# Side-chain replacements in a minibinder against a bacterial DUF4304 protein

The starting design is a 66-residue helical minibinder that lays its second helix across a bacterial DUF4304 domain-containing protein.

Target sequence: MNADFEKIFFKELRAILKKNDFLKLNTLNYFYNNSYIQCMFNIQKSKYSKQYYFNLCAKKTSPDISPKEISWGADLILRLENLFPKYSFLIKGINFDENKDKQNYFDFLNLLDTYFLIEIKKLTNIEIFENYIKMQQI

Starting design: GLRRELARLKRLIKGARAEIQGYRDQYENSGSKDIKERASRNMEIVDNRLQDYKTQAMAVMLELMQ

In silico complex, binder last:
């Protein structure tokens, strides 16, 4: 895998985030919120490899706070694969140290666009959010 | 069954969290760059294992809710 493909992958990933109404805070952090809950999609690179991890952080907010105002913190913290166990292999496979079948990376991007981000937005529904808070307490 | 599997995963999660805390303590208490680097690398390794356990536990909990 070369640096050009890694750059292409993240260019597409960020375009998908924007297409799905996630707002850019910086190159690693994109958020989606309503008046009650802010949800962040975080891109984390390993310190020791070109392995990437994707984190989901969600926090209750106040009706008095503008929906456009960013308030960073987390009541709910999940790896993306925690939310989508069926796709754990694919999500954990986003690594650019080796030449891998590029189809897996395109499959990840397609699922991100057509499924993952749709489900992630549901974390801004208070009942769904509270259910994940309960499950997180294992 | 699923409840037994969940109990096993909860024990594994508890153990992994304790292991991470041990490496975190090593990182915080050492003045050695080499020890800090090894603790940091080991924390990432154990964190990945922890996330695997949490992913499996989430799958089991979703099955139990059906």
């Amino acid at each position: 895998m070369n640096a050009d493909f890694e750059k292409i992958f993240f260019k597409e990933l960020r375009a998908i985030l924007k297409k799905n109404d996630f707002l850019k805070l910086n190159t690693l952090n994109y958020f989606y919120n309503n008046s009650y809950i802010q949800c962040m999609f975080n891109i984390q690179k390993s310190k020791y490899s070109k392995q990437y991890y994707f984190n989901l952080c969600a926090k209750k907010t106040s009706p008095d706070i503008s929906p456009k105002e960013i308030s960073w913190g987390a009541d709910l913290i999940l790896r993306l694969e925690n939310l989508f166990p069926k796709y754990s292999f694919l999500i954990k496979g986003i690594n650019f140290d080796e030449n891998k079948d590029k189809q897996n990376y395109f499959d990840f991007l397609n699922l991100l666009d057509t499924y993952f981000l749709i489900e992630i937005k549901k974390l801004t529904n208070i009942e769904i959010f509270e259910n994940y808070i309960k499950m997180q307490q294992i | 069954g699923l409840r037994r599997e969940l109990a096993r995963l909860k024990r594994l999660i508890k153990g992994a969290r304790a292991e991470i805390q041990g490496y975190r303590d090593q990182y915080e208490n050492s003045g050695s760059k080499d020890i800090k680097e090894r603790a940091s690398r080991n924390m990432e390794i154990v964190d990945n294992r922890l996330q695997d356990y949490k992913t499996q536990a989430m799958a089991v909990m979703l099955e139990l809710m059906q």

All structures and effects on binding described here are computed, not measured.

Along that helix, binder Ser40, Arg41, Glu44 and Asn48 meet a target patch formed by Ser46, Tyr48 and Tyr53. Binder Asp47 and Asp52 form salt bridges with target Arg79 and Lys92, respectively. Farther along, binder Met58, Ala59 and Met61 cover a largely nonpolar target surface made of Pro85, Tyr132, Met135 and Ile138. The first helix also reaches target Ile138.

Each design is made from, and compared with, the best one so far, called the baseline.

## 1. D52N

Binder Asp52, the salt-bridge partner of target Lys92, becomes its uncharged amide counterpart. The calculation disfavors this replacement, and it is dropped. Asn52 still hydrogen bonds to the lysine, but binder Asn48 loses its hydrogen bond to target Arg79. A neutral hydrogen bond seems an incomplete substitute for the charge pair.

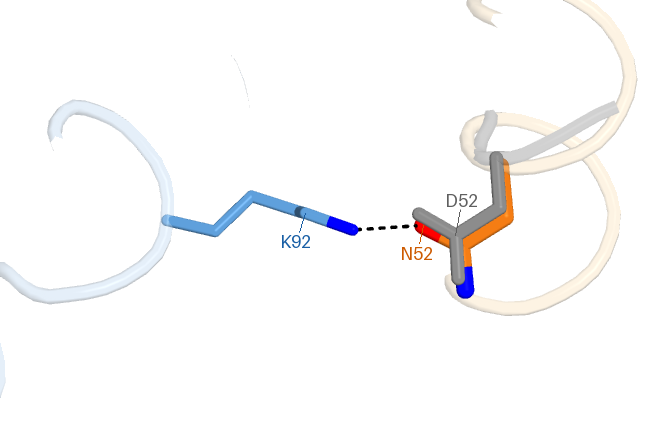
D52N beside target Lys92, with the old side chain in gray, the new one in orange and the target in blue. Throughout, dashed lines are the polar contacts of just the one model drawn; some don't hold up in repeat predictions, and the text doesn't count them.

## 2. S40V

Valine replaces binder Ser40, which hydrogen bonds to target Tyr48. The change is predicted to be strongly deleterious, so serine stays. Val40 only grazes target Lys47 and Tyr48, and the backbone of binder Arg41 also loses its hydrogen bond to that tyrosine. Valine probably gives up polar anchoring without supplying useful packing in return.

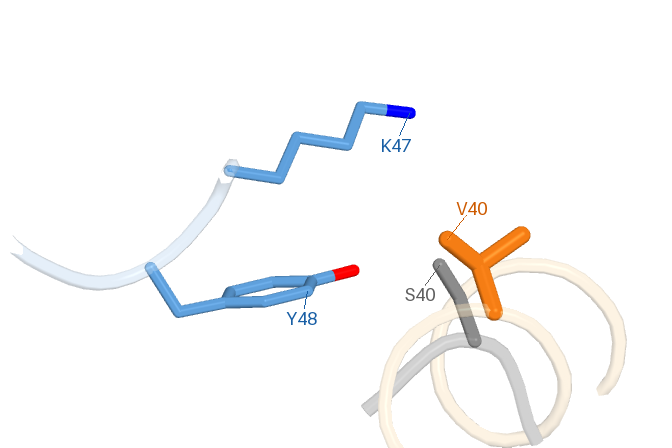
S40V with target Lys47 and Tyr48.

## 3. E37D and M65Q

Two peripheral binder residues change together: Glu37, in marginal contact with target Tyr48, and Met65, which skims target Asn131 and Met135. The pair is favored by the calculation and enters the baseline. Asp37 remains marginal, while Gln65 hydrogen bonds to target Asn131 and binder Leu62 settles against target Met135. These new contacts may account for the gain, but neither replacement is tested alone.

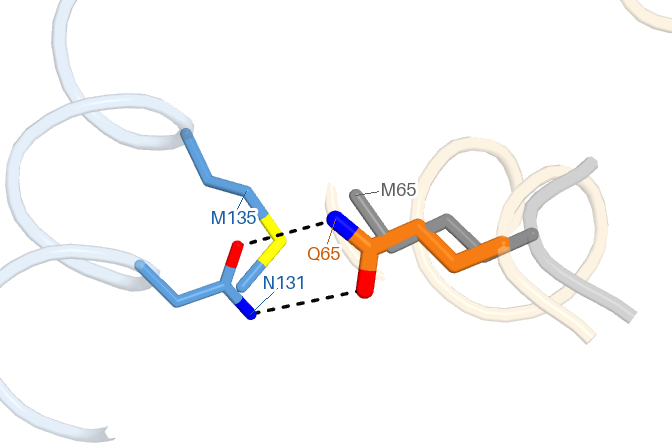
M65Q with target Asn131 and Met135.

## 4. D52K

This design reverses the charge of binder Asp52, which pairs with target Lys92. It is strongly disfavored by the calculation, and the baseline stands. The salt bridge disappears and the two lysines hardly meet, plausibly because like charges repel. Together with D52N, this points to a preference for a negative charge here.

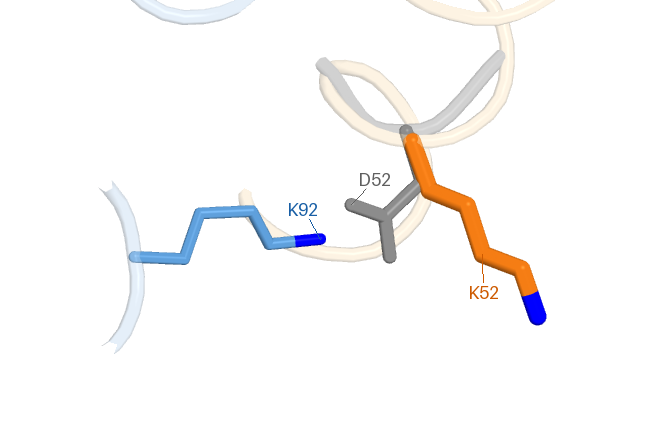
D52K with target Lys92.

## 5. E44R

Arginine takes the place of binder Glu44, which hydrogen bonds to target Ser46 and Tyr53 and rests against both, as well as Tyr48. The predicted effect is strongly deleterious, and glutamate is retained. The binder can no longer be placed reliably, so its new contacts are unknown. A longer, positive side chain that donates hydrogen bonds is probably ill suited to a site where a carboxylate can accept them from hydroxyl groups.

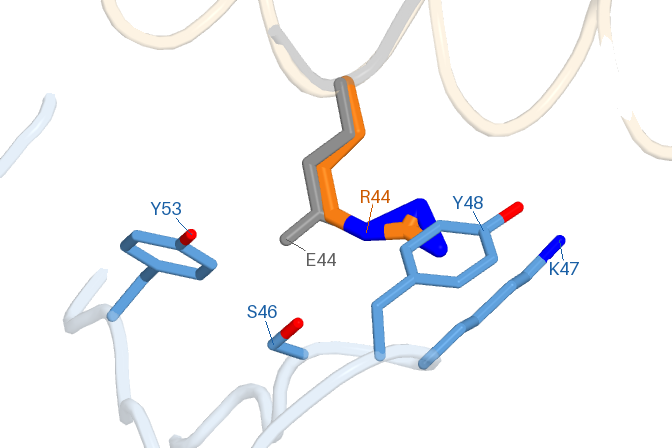
E44R laid onto the baseline pose, with target Ser46, Lys47, Tyr48 and Tyr53.

## 6. E44D and N48E

Binder Glu44, the partner of target Ser46 and Tyr53, is shortened, while binder Asn48, which hydrogen bonds to target Tyr53 and Arg79, becomes longer and acidic. The calculation strongly disfavors the combination, and neither replacement is kept. No dependable binding arrangement emerges. Altering two partners of target Tyr53 at once may dismantle the polar network, although their separate costs cannot be read from this design.

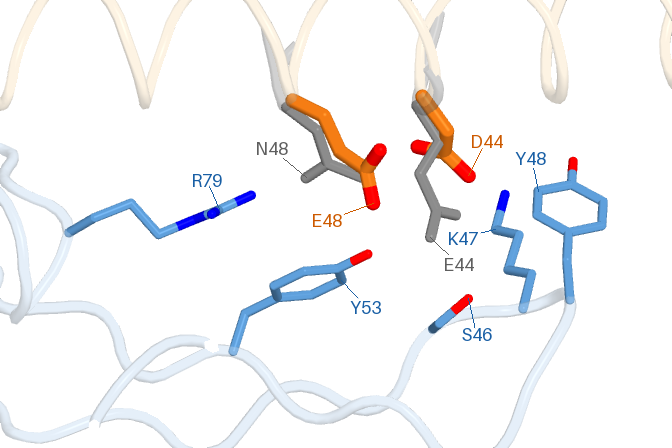
E44D and N48E superimposed on the baseline pose, with target Ser46, Tyr48, Tyr53 and Arg79.

## 7. S40L

Binder Ser40, hydrogen bonded to target Tyr48, becomes leucine. This is predicted to be highly deleterious and is not carried forward. Leu40 makes only glancing contact with target Lys47 and Tyr48, and binder Glu44 no longer rests against that tyrosine. As with valine, the aliphatic side chain appears to offer nothing that repays the lost hydrogen bond.

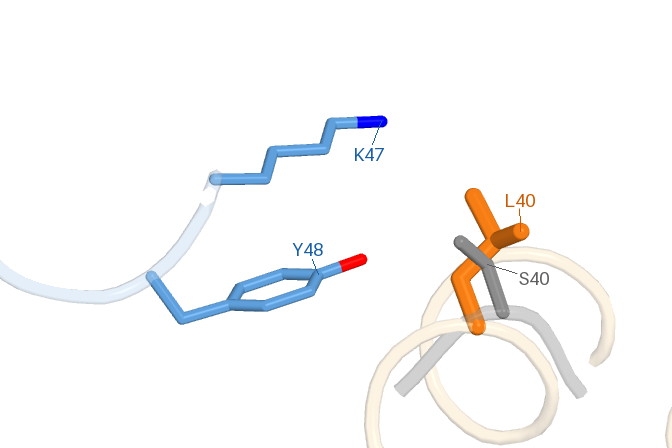
S40L with target Lys47 and Tyr48.

## 8. L62F

Phenylalanine replaces binder Leu62, which lies against target Met135. The calculation favors the replacement, and it joins the baseline. Phe62 keeps the methionine contact and extends to target Pro85 and Tyr132, while binder Thr55 picks up a contact with target Glu81. The broad aromatic ring likely covers this nonpolar surface more fully than leucine can.

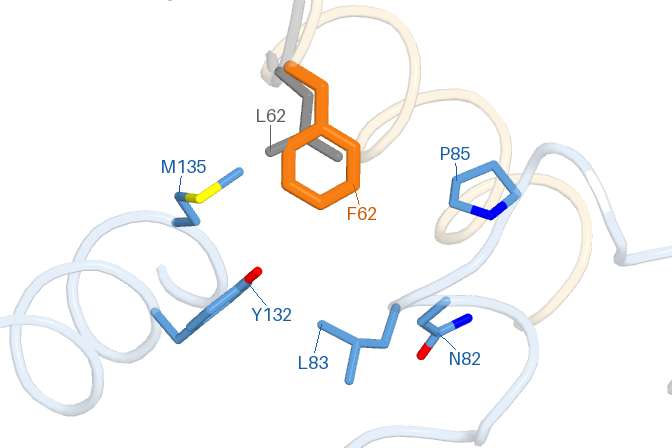
L62F among target Leu83, Pro85, Tyr132 and Met135.

## 9. M58F

One helical turn away, binder Met58, which in the current baseline touches target Asn82, Tyr132 and Met135, becomes phenylalanine. The change is predicted to be beneficial and is carried forward. Phe58 retains those partners and adds target Leu78 and Ile138, although the backbone of binder Gln51 loses its hydrogen bond to target Asn82. The wider hydrophobic contact apparently outweighs that loss.

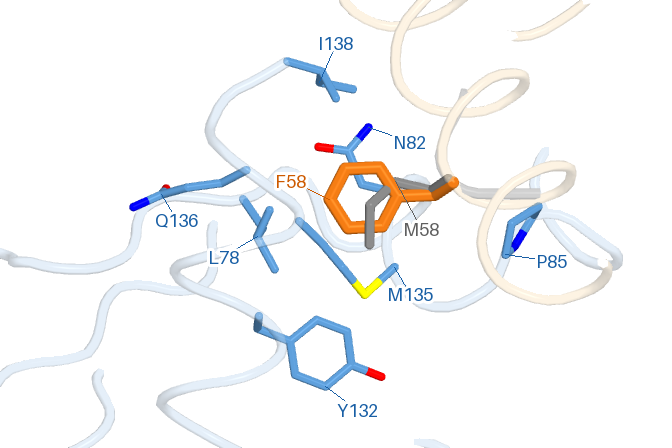
M58F among target Leu78, Asn82, Tyr132, Met135 and Ile138.

## 10. S40D and A59R

Aspartate replaces binder Ser40, the hydrogen-bond partner of target Tyr48, and arginine replaces binder Ala59, which sits against target Pro85. Together they are predicted to be neutral, leaving the baseline unchanged. Asp40 preserves the hydrogen bond and adds a salt bridge to target Lys47. Arg59 stays against the proline and hydrogen bonds to its backbone. The cost of stripping water from the new charges may cancel these gains, or one replacement may offset the other.

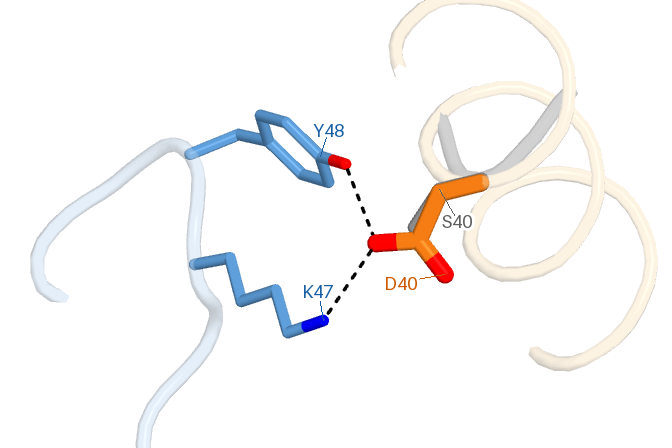
S40D with target Lys47 and Tyr48.

## 11. S40F and D47Y

Aromatic residues replace binder Ser40, bonded to target Tyr48, and binder Asp47, paired with target Arg79. The calculation shows no real preference, and the design is not adopted. Phe40 lies against target Lys47 and Tyr48, and Tyr47 against target Arg79, while binder Glu44 loses its packing with target Tyr53. Ring contacts may compensate for the missing hydrogen bond and salt bridge. Position 40 therefore need not be polar, at least in this pairing.

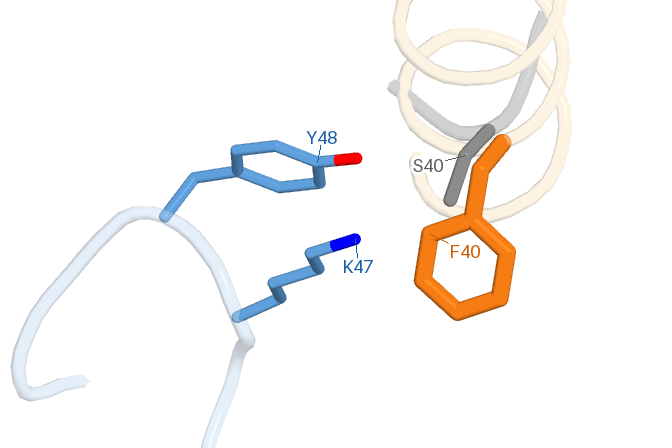
S40F with target Lys47 and Tyr48.

## 12. K54R and A57S

Binder Lys54, in contact with target Asn82, becomes arginine, and binder Ala57, just within reach of target Ile138, becomes serine. The predicted effect is neutral, so neither is kept. Arg54 hydrogen bonds to target Asn82 and the backbone of target Ile77, while Ser57 stays peripheral. Binder Gln51 regains its backbone bond to the asparagine, but binder Phe58 loses contact with target Ile138. Polar gains and lost packing may roughly balance.

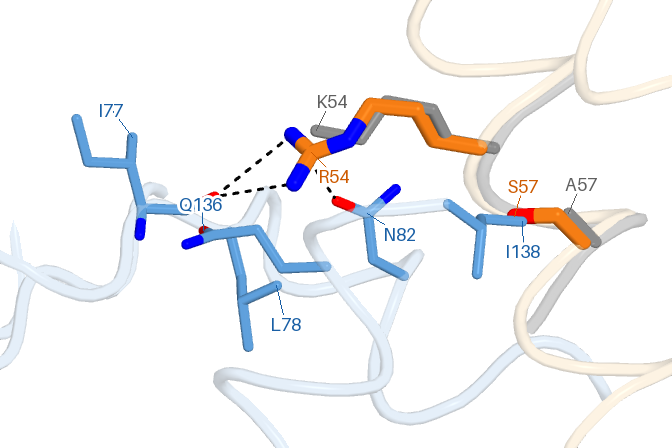
K54R and A57S with target Ile77, Asn82 and Ile138.

## 13. E44D

Binder Glu44, which engages target Ser46, Tyr48 and Tyr53, is shortened by one methylene group, this time alone. The replacement is disfavored by the calculation and discarded. Asp44 touches only target Tyr48 and makes neither of glutamate's hydrogen bonds. Binder Asn48 loses its packing with target Tyr53 and its bond to target Arg79, and binder Thr55 parts from target Glu81. Since the charge is unchanged, reach is the likely problem.

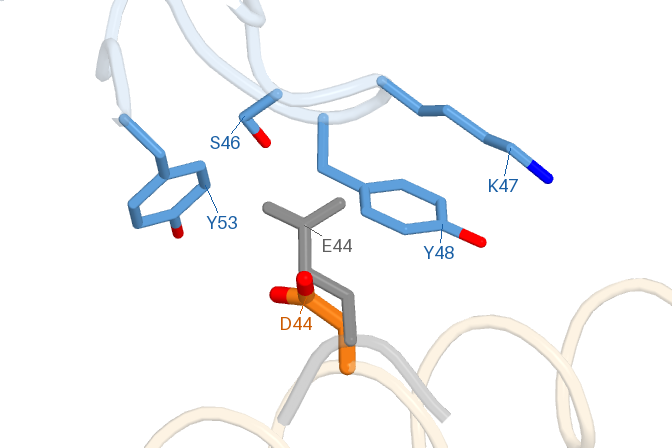
E44D with target Ser46, Lys47, Tyr48 and Tyr53.

## 14. F62Y

A hydroxyl is added to binder Phe62, which now contacts target Leu83, Pro85, Tyr132 and Met135. The calculation rates the two designs about equally, and phenylalanine remains. Tyr62 keeps all these contacts and hydrogen bonds to target Tyr132 and the backbone of target Leu83. The ring probably does most of the work, with the hydroxyl merely trading bonds to water for bonds to protein.

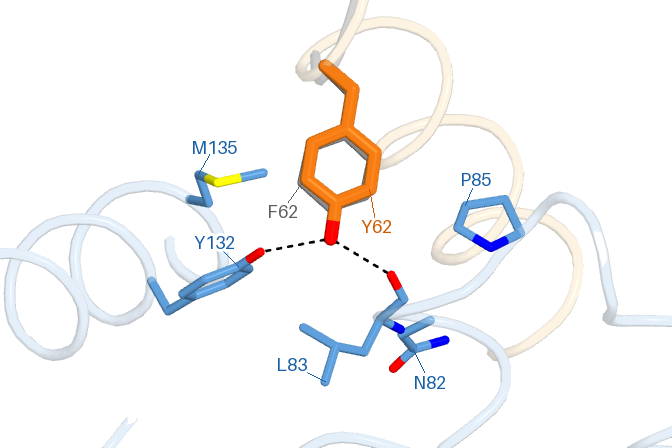
F62Y among target Leu83, Pro85, Tyr132 and Met135.

## 15. E44T and A57L

Threonine replaces binder Glu44, bonded to target Ser46 and Tyr53, and leucine replaces binder Ala57, which brushes target Ile138. This design is predicted to be strongly deleterious and is set aside. Its position on the target is too uncertain for contacts to be assigned. Threonine lacks both the length and the charge of glutamate, a likely cause given the other results at position 44, though the bulkier leucine may contribute.

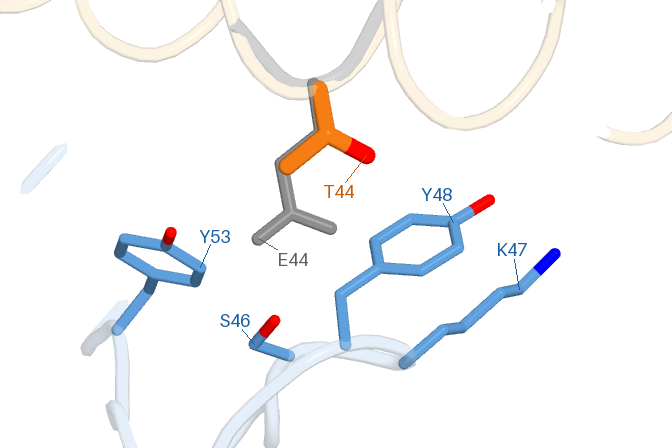
E44T overlaid on the baseline pose, with target Ser46, Lys47, Tyr48 and Tyr53.

## 16. R41H

Histidine replaces binder Arg41, which leans on target Tyr48 and hydrogen bonds to it through the backbone. The prediction is neutral, and arginine stays. His41 reproduces both interactions, presumably because the backbone bond needs no particular side chain and either residue can lie against the tyrosine ring.

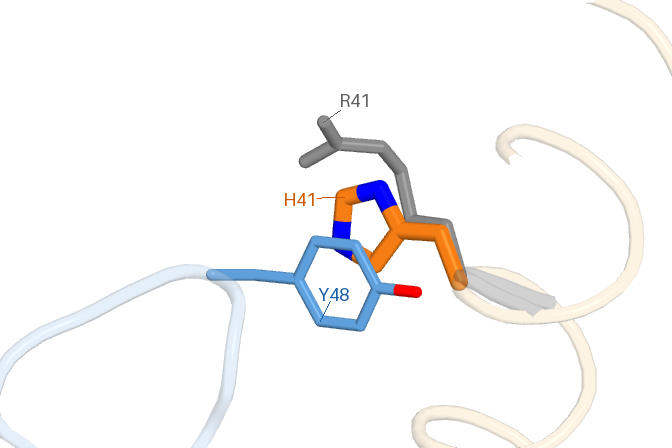
R41H with target Tyr48.

## The final design and what the predictions favor

The best overall is design 9, which carries E37D, M58F, L62F and M65Q. The calculation strongly favors it over the starting design, and its interface is modelled with confidence.

Final sequence: GLRRELARLKRLIKGARAEIQGYRDQYENSGSKDIKDRASRNMEIVDNRLQDYKTQAFAVMFELQQ

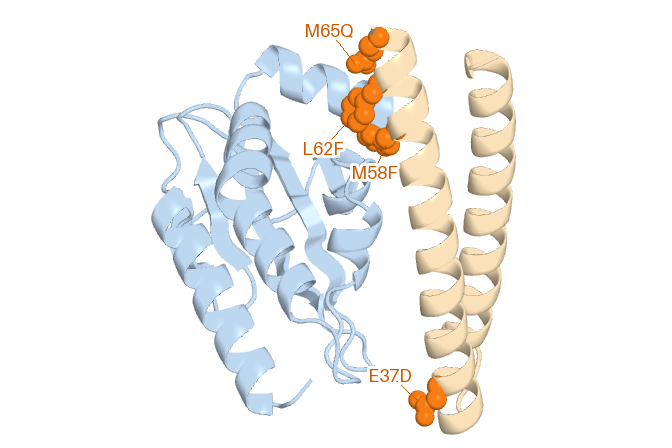
The final complex, with the target in pale blue, the binder in pale orange and side chains that differ from the start as orange spheres.

The predictions favor a binder that preserves the polar network along its second helix and enlarges the hydrophobic contact near that helix's end. Aromatic rings suit binder positions 58 and 62, facing the surface around target Tyr132 and Met135: phenylalanine at both, with tyrosine comparable at 62. Asp37 and Gln65 are favored as a pair, although neither is among the main contacts of the final model.

In the polar region, the predictions favor glutamate at binder position 44, long enough to reach target Ser46 and Tyr53, with Asn48 alongside, and aspartate at 52 opposite target Lys92. Position 40 appears to need real contact with target Tyr48. Serine provides it, while aspartate and phenylalanine are tolerated in the paired designs that contain them. Extra polar bonds from positions 54, 59 and 62 bring no net predicted gain in these designs. The changes to avoid, by these calculations, are shortening Glu44 or reversing its charge, neutralizing or reversing Asp52, and placing valine or leucine at position 40.